Recognition of IscX by a nanobody

A binder of the Fe-S cluster assembly protein IscX from Chloroflexota faced a mixed surface, on which leucine and tyrosine side chains lay among acidic groups, an arginine and the backbone of a loop. Covering nonpolar groups is generally favorable, but polar groups that lose their water need new partners. The structures and binding effects described here, however plausible, were computed rather than measured.

Target sequence: MLDWESSHALARALMVVHPDADLDSLGLEQLNAWILELPGFADDPNLVNDGILTDVLRDWYEEVTLDGAN

Starting nanobody: EVQLVESGGGLVQAGGSLRLSCVASGIDISVRFLAWYRQPPGNERDWVATIVRRNKHYADSVKGRFTVSRDNAKNTLYLQMNSLEPEDTATYYCWDGRGEIWGQGTLVTVSS

Here is the predicted structure of the unmutated complex.
């Protein structure tokens, strides 16, 4: 289940859908938009906040560092 | 173990400036997802700014007034706060996203 409280699952889904994303230039507004477009996302779009987006971005950076950097 | 120690808070008049420091130990801040949060009295902790590699993000309420930076040689994260407003009054915390570790906080009070 993909919802705002599943930051790790969101990050993994985003990595699959946007494998070539440049995280160093990604804005939080764009991140929000991409999450809302994810297949299987099922939550109220109005419940988002910057803390949630920060958690997702943090988890996405960690996935890329672990899987892609080396 | 990872430790984060904030400092630089204090009492300042509206329109003034402060620079907060967060000295880290047990991690290399140059490769970490780091953030500043703040907690106004009696309220929830709110995100302020994020720095990771060369990417910086700011809450809309502080854009143009606050700047996050780091000094890798000193293993220290900074928050430069300019044009301070009474609404900026809060305890400011630094946060290491990987370890989910918080500092103890430093109080900033902005008087009108």
């Amino acid at each position: 289940m993909l919802d705002w409280e599943s930051s790790h699952a969101l990050a993994r889904a985003l990595m699959v859908v946007h494998p070539d994303a440049d995280l160093d230039s990604l804005g939080l507004e764009q991140l929000n938009a991409w999450i809302l477009e994810l297949p299987g996302f099922a939550d109220d779009p109005n419940l988002v906040n910057d803390g949630i987006l920060t958690d997702v971005l943090r988890d996405w950076y960690e996935e890329v560092t672990l899987d892609g950097a080396n | 173990e990872v430790q984060l120690v904030e400092s630089g808070g204090g009492l300042v008049q509206a329109g003034g400036s402060l620079r907060l420091s967060c000295v880290a130990s047990g991690i290399d801040i140059s490769v970490r997802f780091l953030a500043w949060y703040r907690q106004p009295p009696g309220n929830e902790r709110d995100w302020v700014a994020t720095i990771v590699r060369r990417n910086k993000h700011y809450a809309d309420s502080v854009k143009g007034r606050f700047t996050v930076s780091r000094d890798n040689a000193k293993n220290t994260l900074y928050l430069q706060m300019n044009s301070l407003e009474p609404e900026d009054t809060a305890t400011y915390y630094c946060w290491d996203g990987r370890g989910e570790i918080w500092g103890q906080g430093t109080l900033v009070t902005v008087s009108s």

Residues are numbered sequentially along each chain, not by an antibody convention. Each mutant was made from the parent sequence, the best design up to that point, and its mutations were carried forward only where stated.

1. Of the parent sequence and the Trp95→Tyr mutant, the better predicted binder was the parent. The CDR3 tryptophan had rested against target Arg58, whereas the mutant could not be placed reliably. The smaller ring may have offered the arginine too little surface.

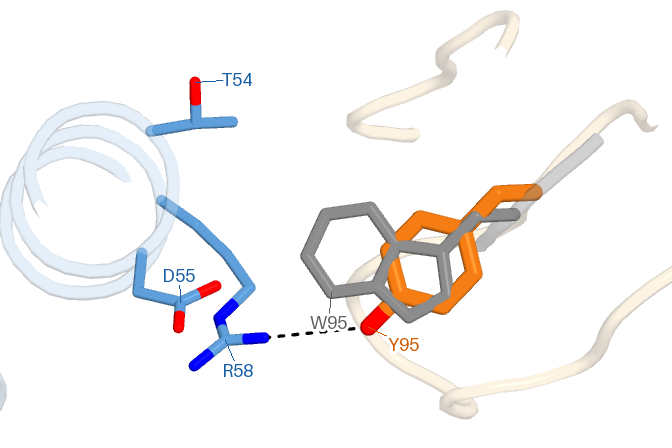
Trp95→Tyr beside target Thr54, Asp55 and Arg58, with the old side chain gray, the new one orange and the target residues blue. Each close-up shows one of several predicted models, with close polar atoms joined by dashes; a bond that most other predictions lack is treated as absent in the text.

2. The mutant carrying Arg54→Lys and Arg98→Phe had far stronger predicted binding than the parent sequence. In CDR2, position 54 gave up its salt bridge to target Asp24. In CDR3, position 98 lost a salt bridge to target Glu62, but the new ring lay against target Arg58, Tyr61 and Glu62. Binder Asn55 also gained a hydrogen bond to the backbone of target Leu26. Broader packing plausibly outweighed the lost ion pairs, although neither mutation was tested alone. Both were carried forward.

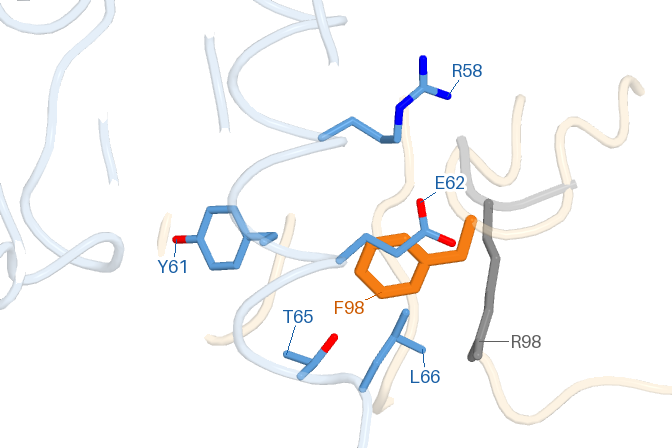
Arg98→Phe with target Arg58, Tyr61, Glu62, Thr65 and Leu66.

3. Gly97→Glu with Phe98→Asp was expected to weaken binding greatly. The glycine backbone had hydrogen-bonded to target Arg58, with the phenylalanine packed alongside, and no dependable complex emerged after their replacement. Losing the ring and bringing carboxylates near target Glu62 could both have contributed.

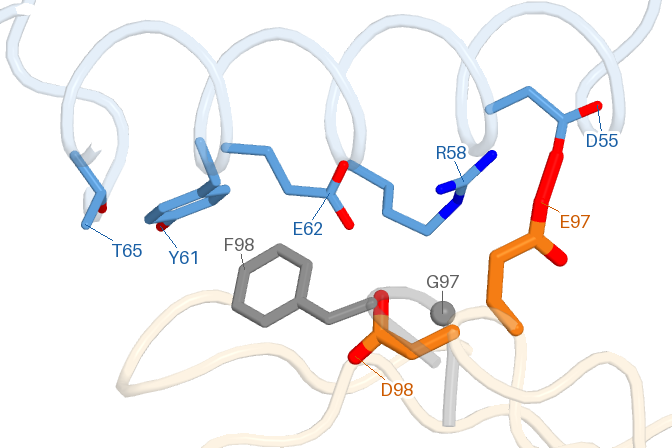
Gly97→Glu and Phe98→Asp with target Asp55, Arg58, Tyr61, Glu62 and Thr65.

4. Between the parent sequence and the mutant with Phe33→Ile and Glu100→Leu, prediction favored the parent by far. Phe33 in CDR1 had covered target Thr54, Leu57, Arg58 and Tyr61, while Glu100 in CDR3 had paired with the charge of that arginine. The mutant's position was uncertain, perhaps because aliphatic side chains supplied neither a flat face nor a countercharge.

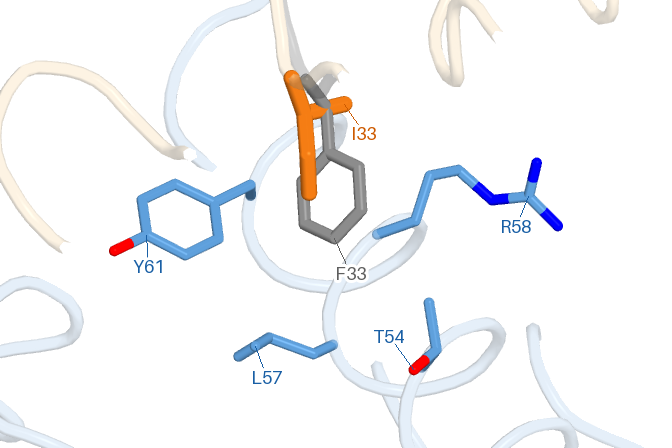
Phe33→Ile, laid onto the parent's pose, with target Thr54, Leu57, Arg58 and Tyr61.

5. For Gly99→Asn, computed binding was weaker than that of the parent sequence. Neither residue at this CDR3 position touched the target consistently, so the contacts did not explain the loss. Glycine may have allowed a loop conformation less accessible to asparagine.

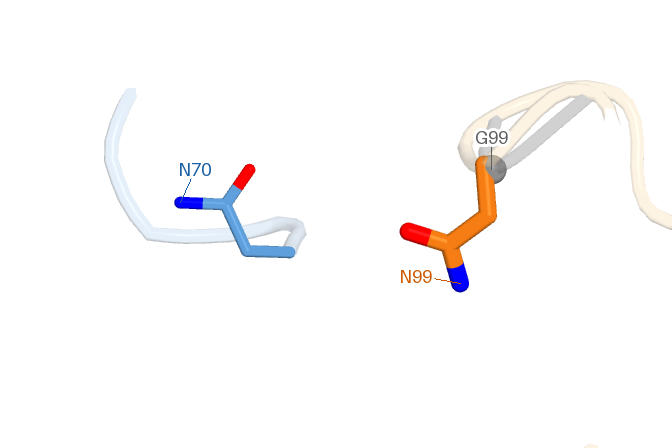
Gly99→Asn with target Asn70.

6. Asn55→Ile was predicted to weaken binding severely. This CDR2 asparagine had hydrogen-bonded to target Tyr61 and to the backbone of target Leu23 and Leu26. Isoleucine kept only the packing against target Asp24. Its neighbors suffered too, as binder Arg53 stopped packing against that aspartate and binder His57 lost its contacts with target Leu26 and Gly27. The amide thus appeared to fasten CDR2 to the target loop, which a hydrocarbon of similar size could not do.

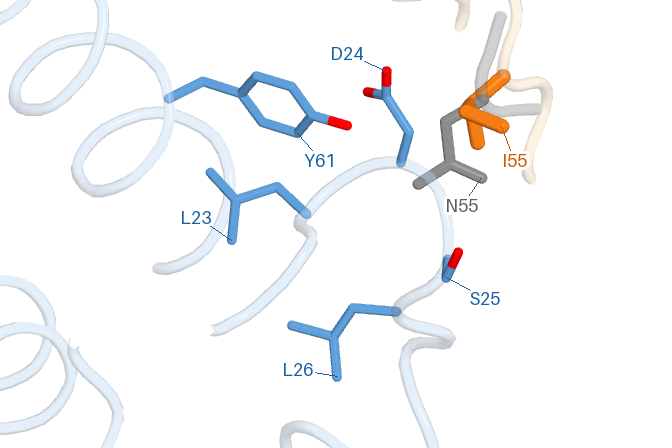
Asn55→Ile with target Leu23, Asp24, Ser25, Leu26 and Tyr61.

7. When Phe33→Asp and Asn55→His were combined, the parent sequence was much the better predicted binder. The mutant gave no trustworthy binding geometry. Aspartate put a charge where a ring had covered the target helix, and histidine probably could not reproduce the asparagine's hydrogen bonds, but the effects could not be separated.

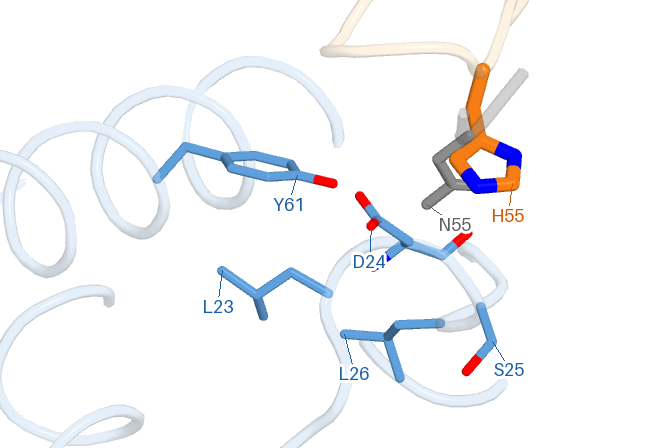
Asn55→His with target Leu23, Asp24, Ser25, Leu26 and Tyr61.

8. With Arg53→Val and Phe98→Tyr, modelled binding fell far below that of the parent sequence. Arg53 in CDR2 had formed a salt bridge with target Asp24 and leaned against target Tyr61. Valine lacked both the charge and the reach, while tyrosine added a hydroxyl to the CDR3 ring. The complex was too uncertain to show which change mattered.

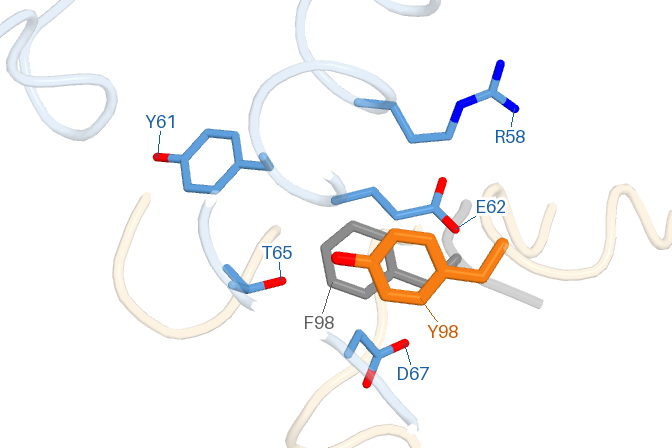
Phe98→Tyr with target Arg58, Tyr61, Glu62, Thr65 and Asp67.

9. His57→Leu was expected to improve binding. The CDR2 histidine had hydrogen-bonded to the backbone of target Leu26 and touched target Gly27 and Leu28, of which leucine retained only the Leu28 contact. Elsewhere, binder Lys54 settled against target Asp24, and binder Phe33 lost contact with target Thr54. A better nonpolar match between the leucines may have been worth more than the hydrogen bond. The mutation joined the parent sequence.

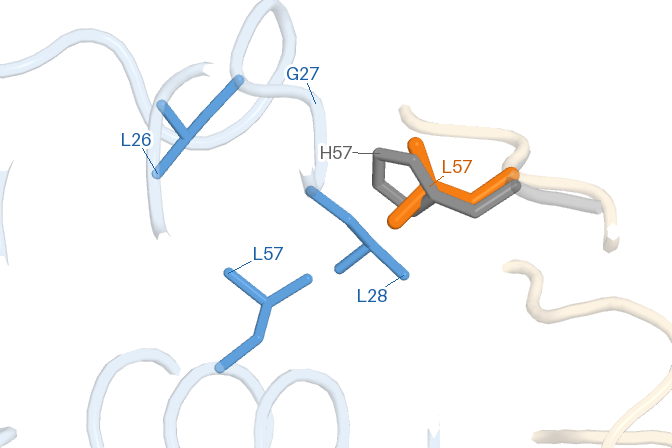
Binder His57→Leu with target Leu26, Gly27, Leu28 and Leu57.

10. Of the updated parent sequence and the mutant bearing Phe33→Tyr and Ala59→Tyr, the parent was the better predicted binder. Tyr33 preserved the ring's packing and added a hydrogen bond to the backbone of target Thr54, while position 59 in CDR2 only grazed target Asp50 before and after. These contacts did not account for the loss, though desolvating a hydroxyl can cost more than its hydrogen bond returns.

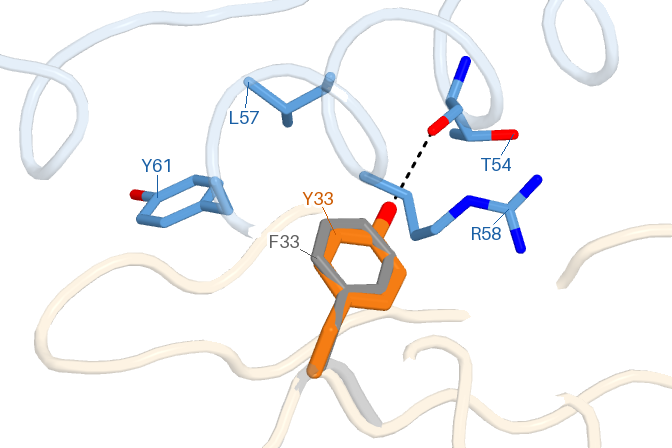
Phe33→Tyr with target Thr54, Leu57, Arg58 and Tyr61.

11. Pairing Phe33→Tyr with Val52→Leu gave far weaker computed binding than the parent sequence. Binder Phe33 and Val52, the latter in CDR2, had both pressed against target Tyr61, and the mutant found no well-defined placement. Enlarging both residues may have crowded that tyrosine.

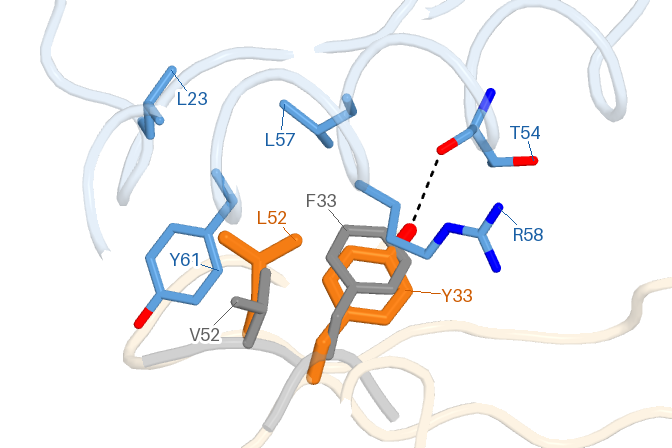
Phe33→Tyr and Val52→Leu with target Leu23, Thr54, Leu57, Arg58 and Tyr61.

12. Val31→Thr was expected to leave binding about as it was. Neither side chain at this CDR1 position made lasting contact with the target, which probably explained why a hydroxyl could replace a methyl group. Valine was retained.

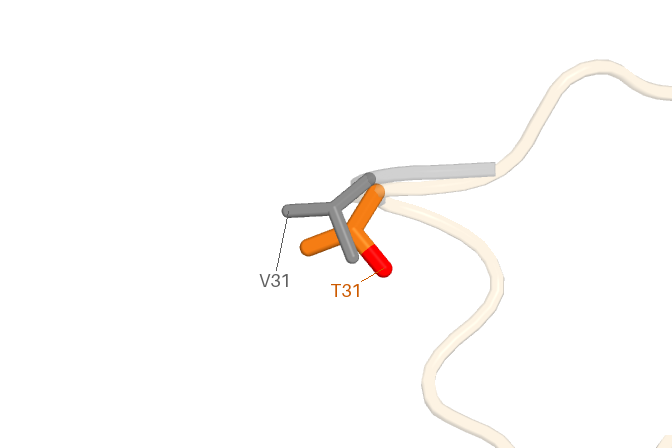
Val31→Thr, with no target residue close enough to be drawn.

13. Between Gly97→Glu and the parent sequence, the parent was by far the better predicted binder. The glycine's backbone hydrogen bond to target Arg58 gave way to a complex that could not be modelled reliably. This mutation was therefore damaging even with binder Phe98 intact, suggesting that CDR3 needed the small size or backbone freedom of glycine, or could not tolerate the added charge.

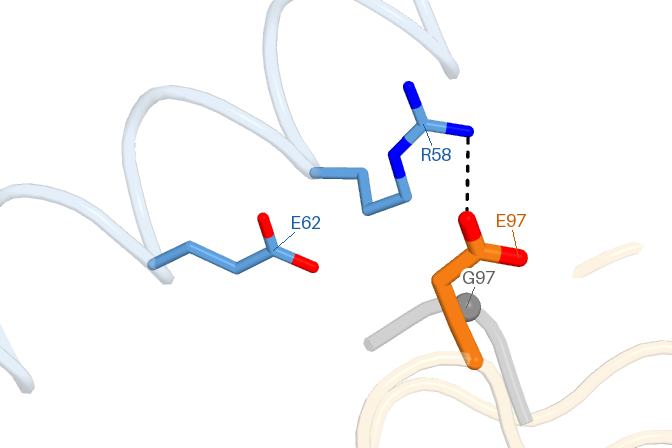
Gly97→Glu with target Arg58 and Glu62.

14. For the mutant with Phe98→Gln and Glu100→Tyr, predicted binding was much weaker than that of the parent sequence. The phenylalanine had spread across target Arg58, Tyr61, Glu62 and Thr65, whereas glutamine merely brushed Arg58 and Glu62. Tyr100 replaced the salt bridge to target Arg58 with packing and a hydrogen bond. These new contacts apparently did not make up for the combined losses.

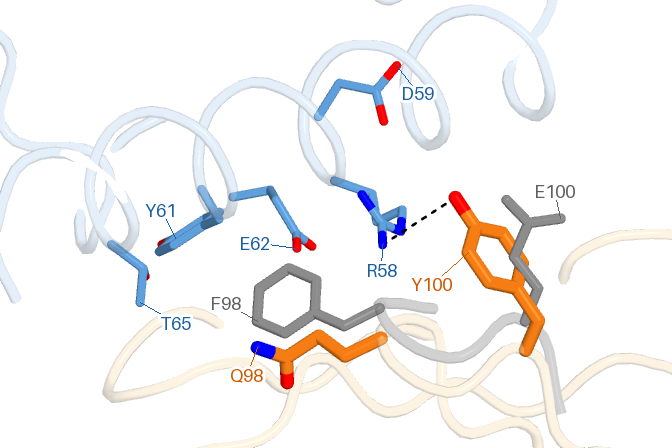
Phe98→Gln and Glu100→Tyr with target Arg58, Asp59, Tyr61, Glu62 and Thr65.

15. Arg53→Lys with Gly97→Asp was predicted to weaken binding sharply. No credible arrangement replaced the parent's contacts with target Asp24, Tyr61 and Arg58. Lysine conserved the charge but not the flat guanidinium group. The aspartate resembled the glutamate of mutant 13 and could have been enough to cause the loss, although it was not tested alone.

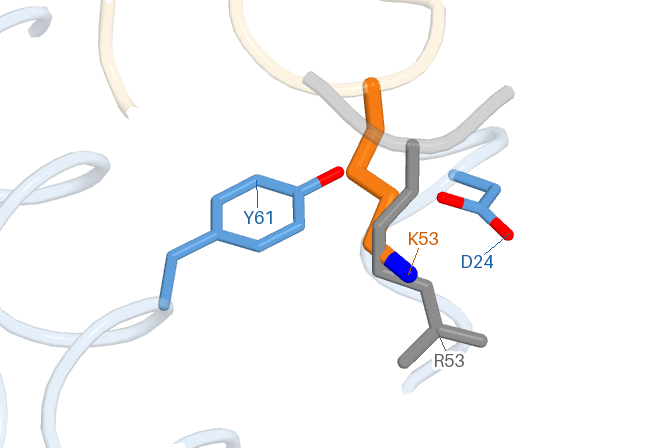
Arg53→Lys with target Asp24 and Tyr61.

16. Against the mutant combining Trp95→Gln and Gly97→Trp, the parent sequence was the far better predicted binder. Gln95 lost contact with target Arg58, and Trp97 lay against target Thr54, Leu57 and Arg58 without the glycine's backbone hydrogen bond. Binder Phe33 lost its packing against target Leu57 and Arg58, as did binder Arg53 against target Tyr61. Binder Asp60 gained a backbone hydrogen bond to target Asp50, but this brought like charges together. The relocated indole seemed to displace existing contacts.

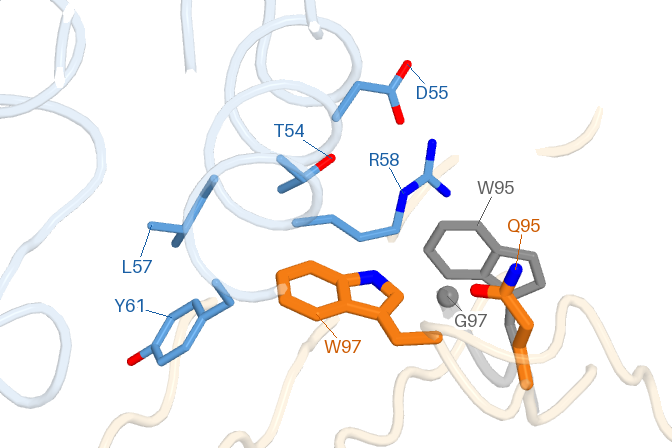
Trp95→Gln and Gly97→Trp with target Thr54, Asp55, Leu57, Arg58 and Tyr61.

17. Modelled binding with Lys54→Asn and Gly97→Phe was far weaker than that of the parent sequence. The lysine had touched target Asp24 and the glycine had bonded to target Arg58, but the mutant's contacts could not be established. Acidic and aromatic replacements at binder position 97 had now both accompanied large losses, which pointed to size or backbone geometry more than to charge.

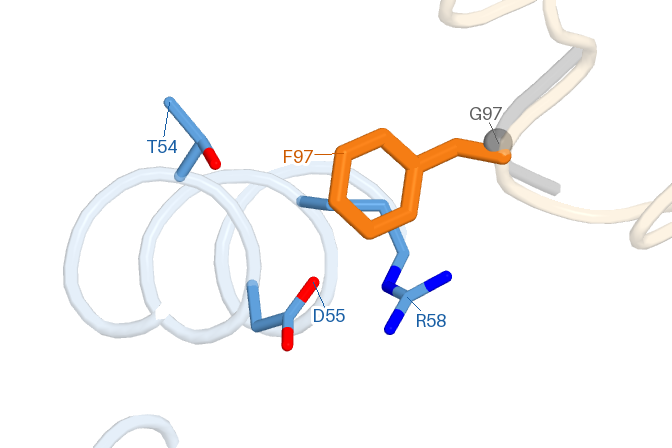
Gly97→Phe, laid onto the parent's pose, with target Thr54, Asp55 and Arg58.

18. Phe98→Tyr alone was expected to leave binding essentially unchanged. Tyrosine still lay against target Arg58 and Glu62, though no longer against Tyr61 or Thr65, so either aromatic ring seemed adequate. By inference, Arg53→Val was the likelier source of the loss in mutant 8, although the parent sequence had since changed. Phenylalanine was kept.

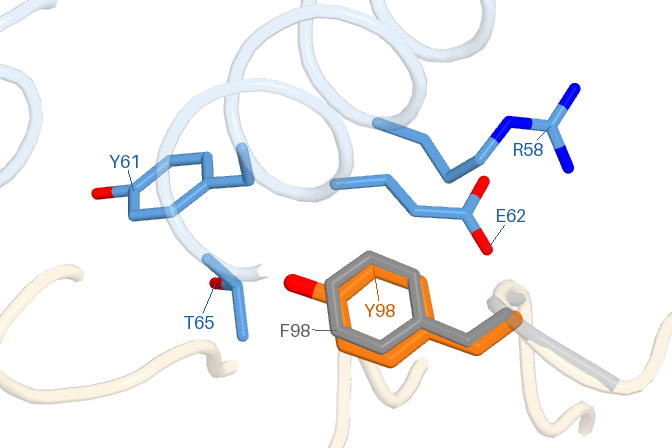
Phe98→Tyr with target Arg58, Tyr61, Glu62 and Thr65.

19. Of the parent sequence and the mutant with Lys56→Thr and Ala59→Lys, the better predicted binder was the mutant. In CDR2, position 56 remained without a stable target contact and position 59 still only skimmed target Asp50, while in CDR1 Phe33 regained its contact with target Thr54. Moving a positive charge toward the aspartate may have helped, but no salt bridge appeared and neither mutation was isolated. Both were carried forward.

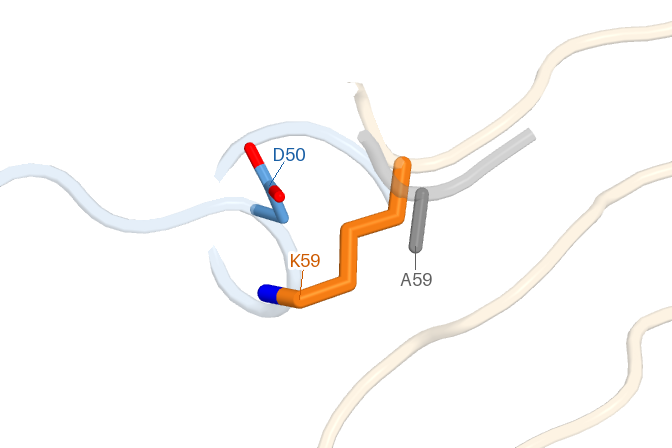
Ala59→Lys with target Asp50.

The best design overall contained Arg54→Lys, Lys56→Thr, His57→Leu, Ala59→Lys and Arg98→Phe. Its interface was modelled with confidence, and it was predicted to bind far better than the starting nanobody.

Final nanobody: EVQLVESGGGLVQAGGSLRLSCVASGIDISVRFLAWYRQPPGNERDWVATIVRKNTLYKDSVKGRFTVSRDNAKNTLYLQMNSLEPEDTATYYCWDGFGEIWGQGTLVTVSS

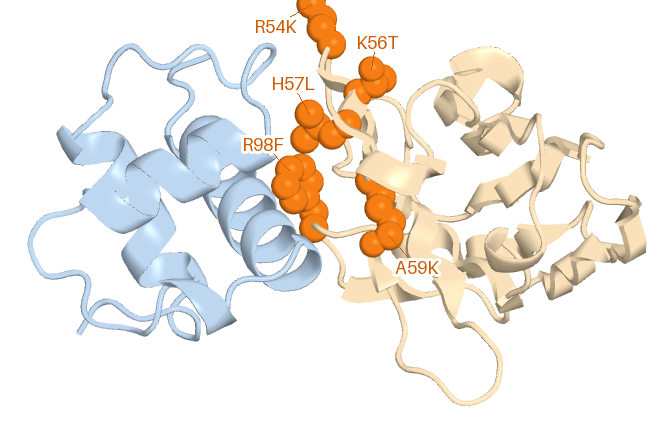
The final complex, with the target pale blue, the binder pale orange and the side chains that differ from the start shown as orange spheres.

Along the target helix, the predictions favored aromatic surfaces around Arg58 and Tyr61, supplied by binder Phe33, Trp95 and either phenylalanine or tyrosine at position 98. Target Arg58 also had polar partners in the backbone of binder Gly97 and the carboxylate of Glu100, while the compact binder Val52 flanked target Tyr61. At the target loop, they favored the hydrogen-bonding amide of binder Asn55, a long cationic Arg53 beside target Asp24, and a leucine at binder position 57, which joined framework Trp47 against target Leu28. The preferences at binder positions 33, 52, 53 and 100 rested on double mutants and were less certain, as were those for Lys54, Thr56 and Lys59.

The predictions argued against replacing binder Gly97 or Gly99, shrinking the ring at 95, or putting a hydrocarbon at 55. They also disfavored combinations that removed the ring at 33 or 98, or that enlarged 33 and 52 together. An extra hydrogen bond or salt bridge was no assurance of better predicted binding, and the favored design combined polar anchors at target Arg58 and the Asp24 loop with close nonpolar packing around them.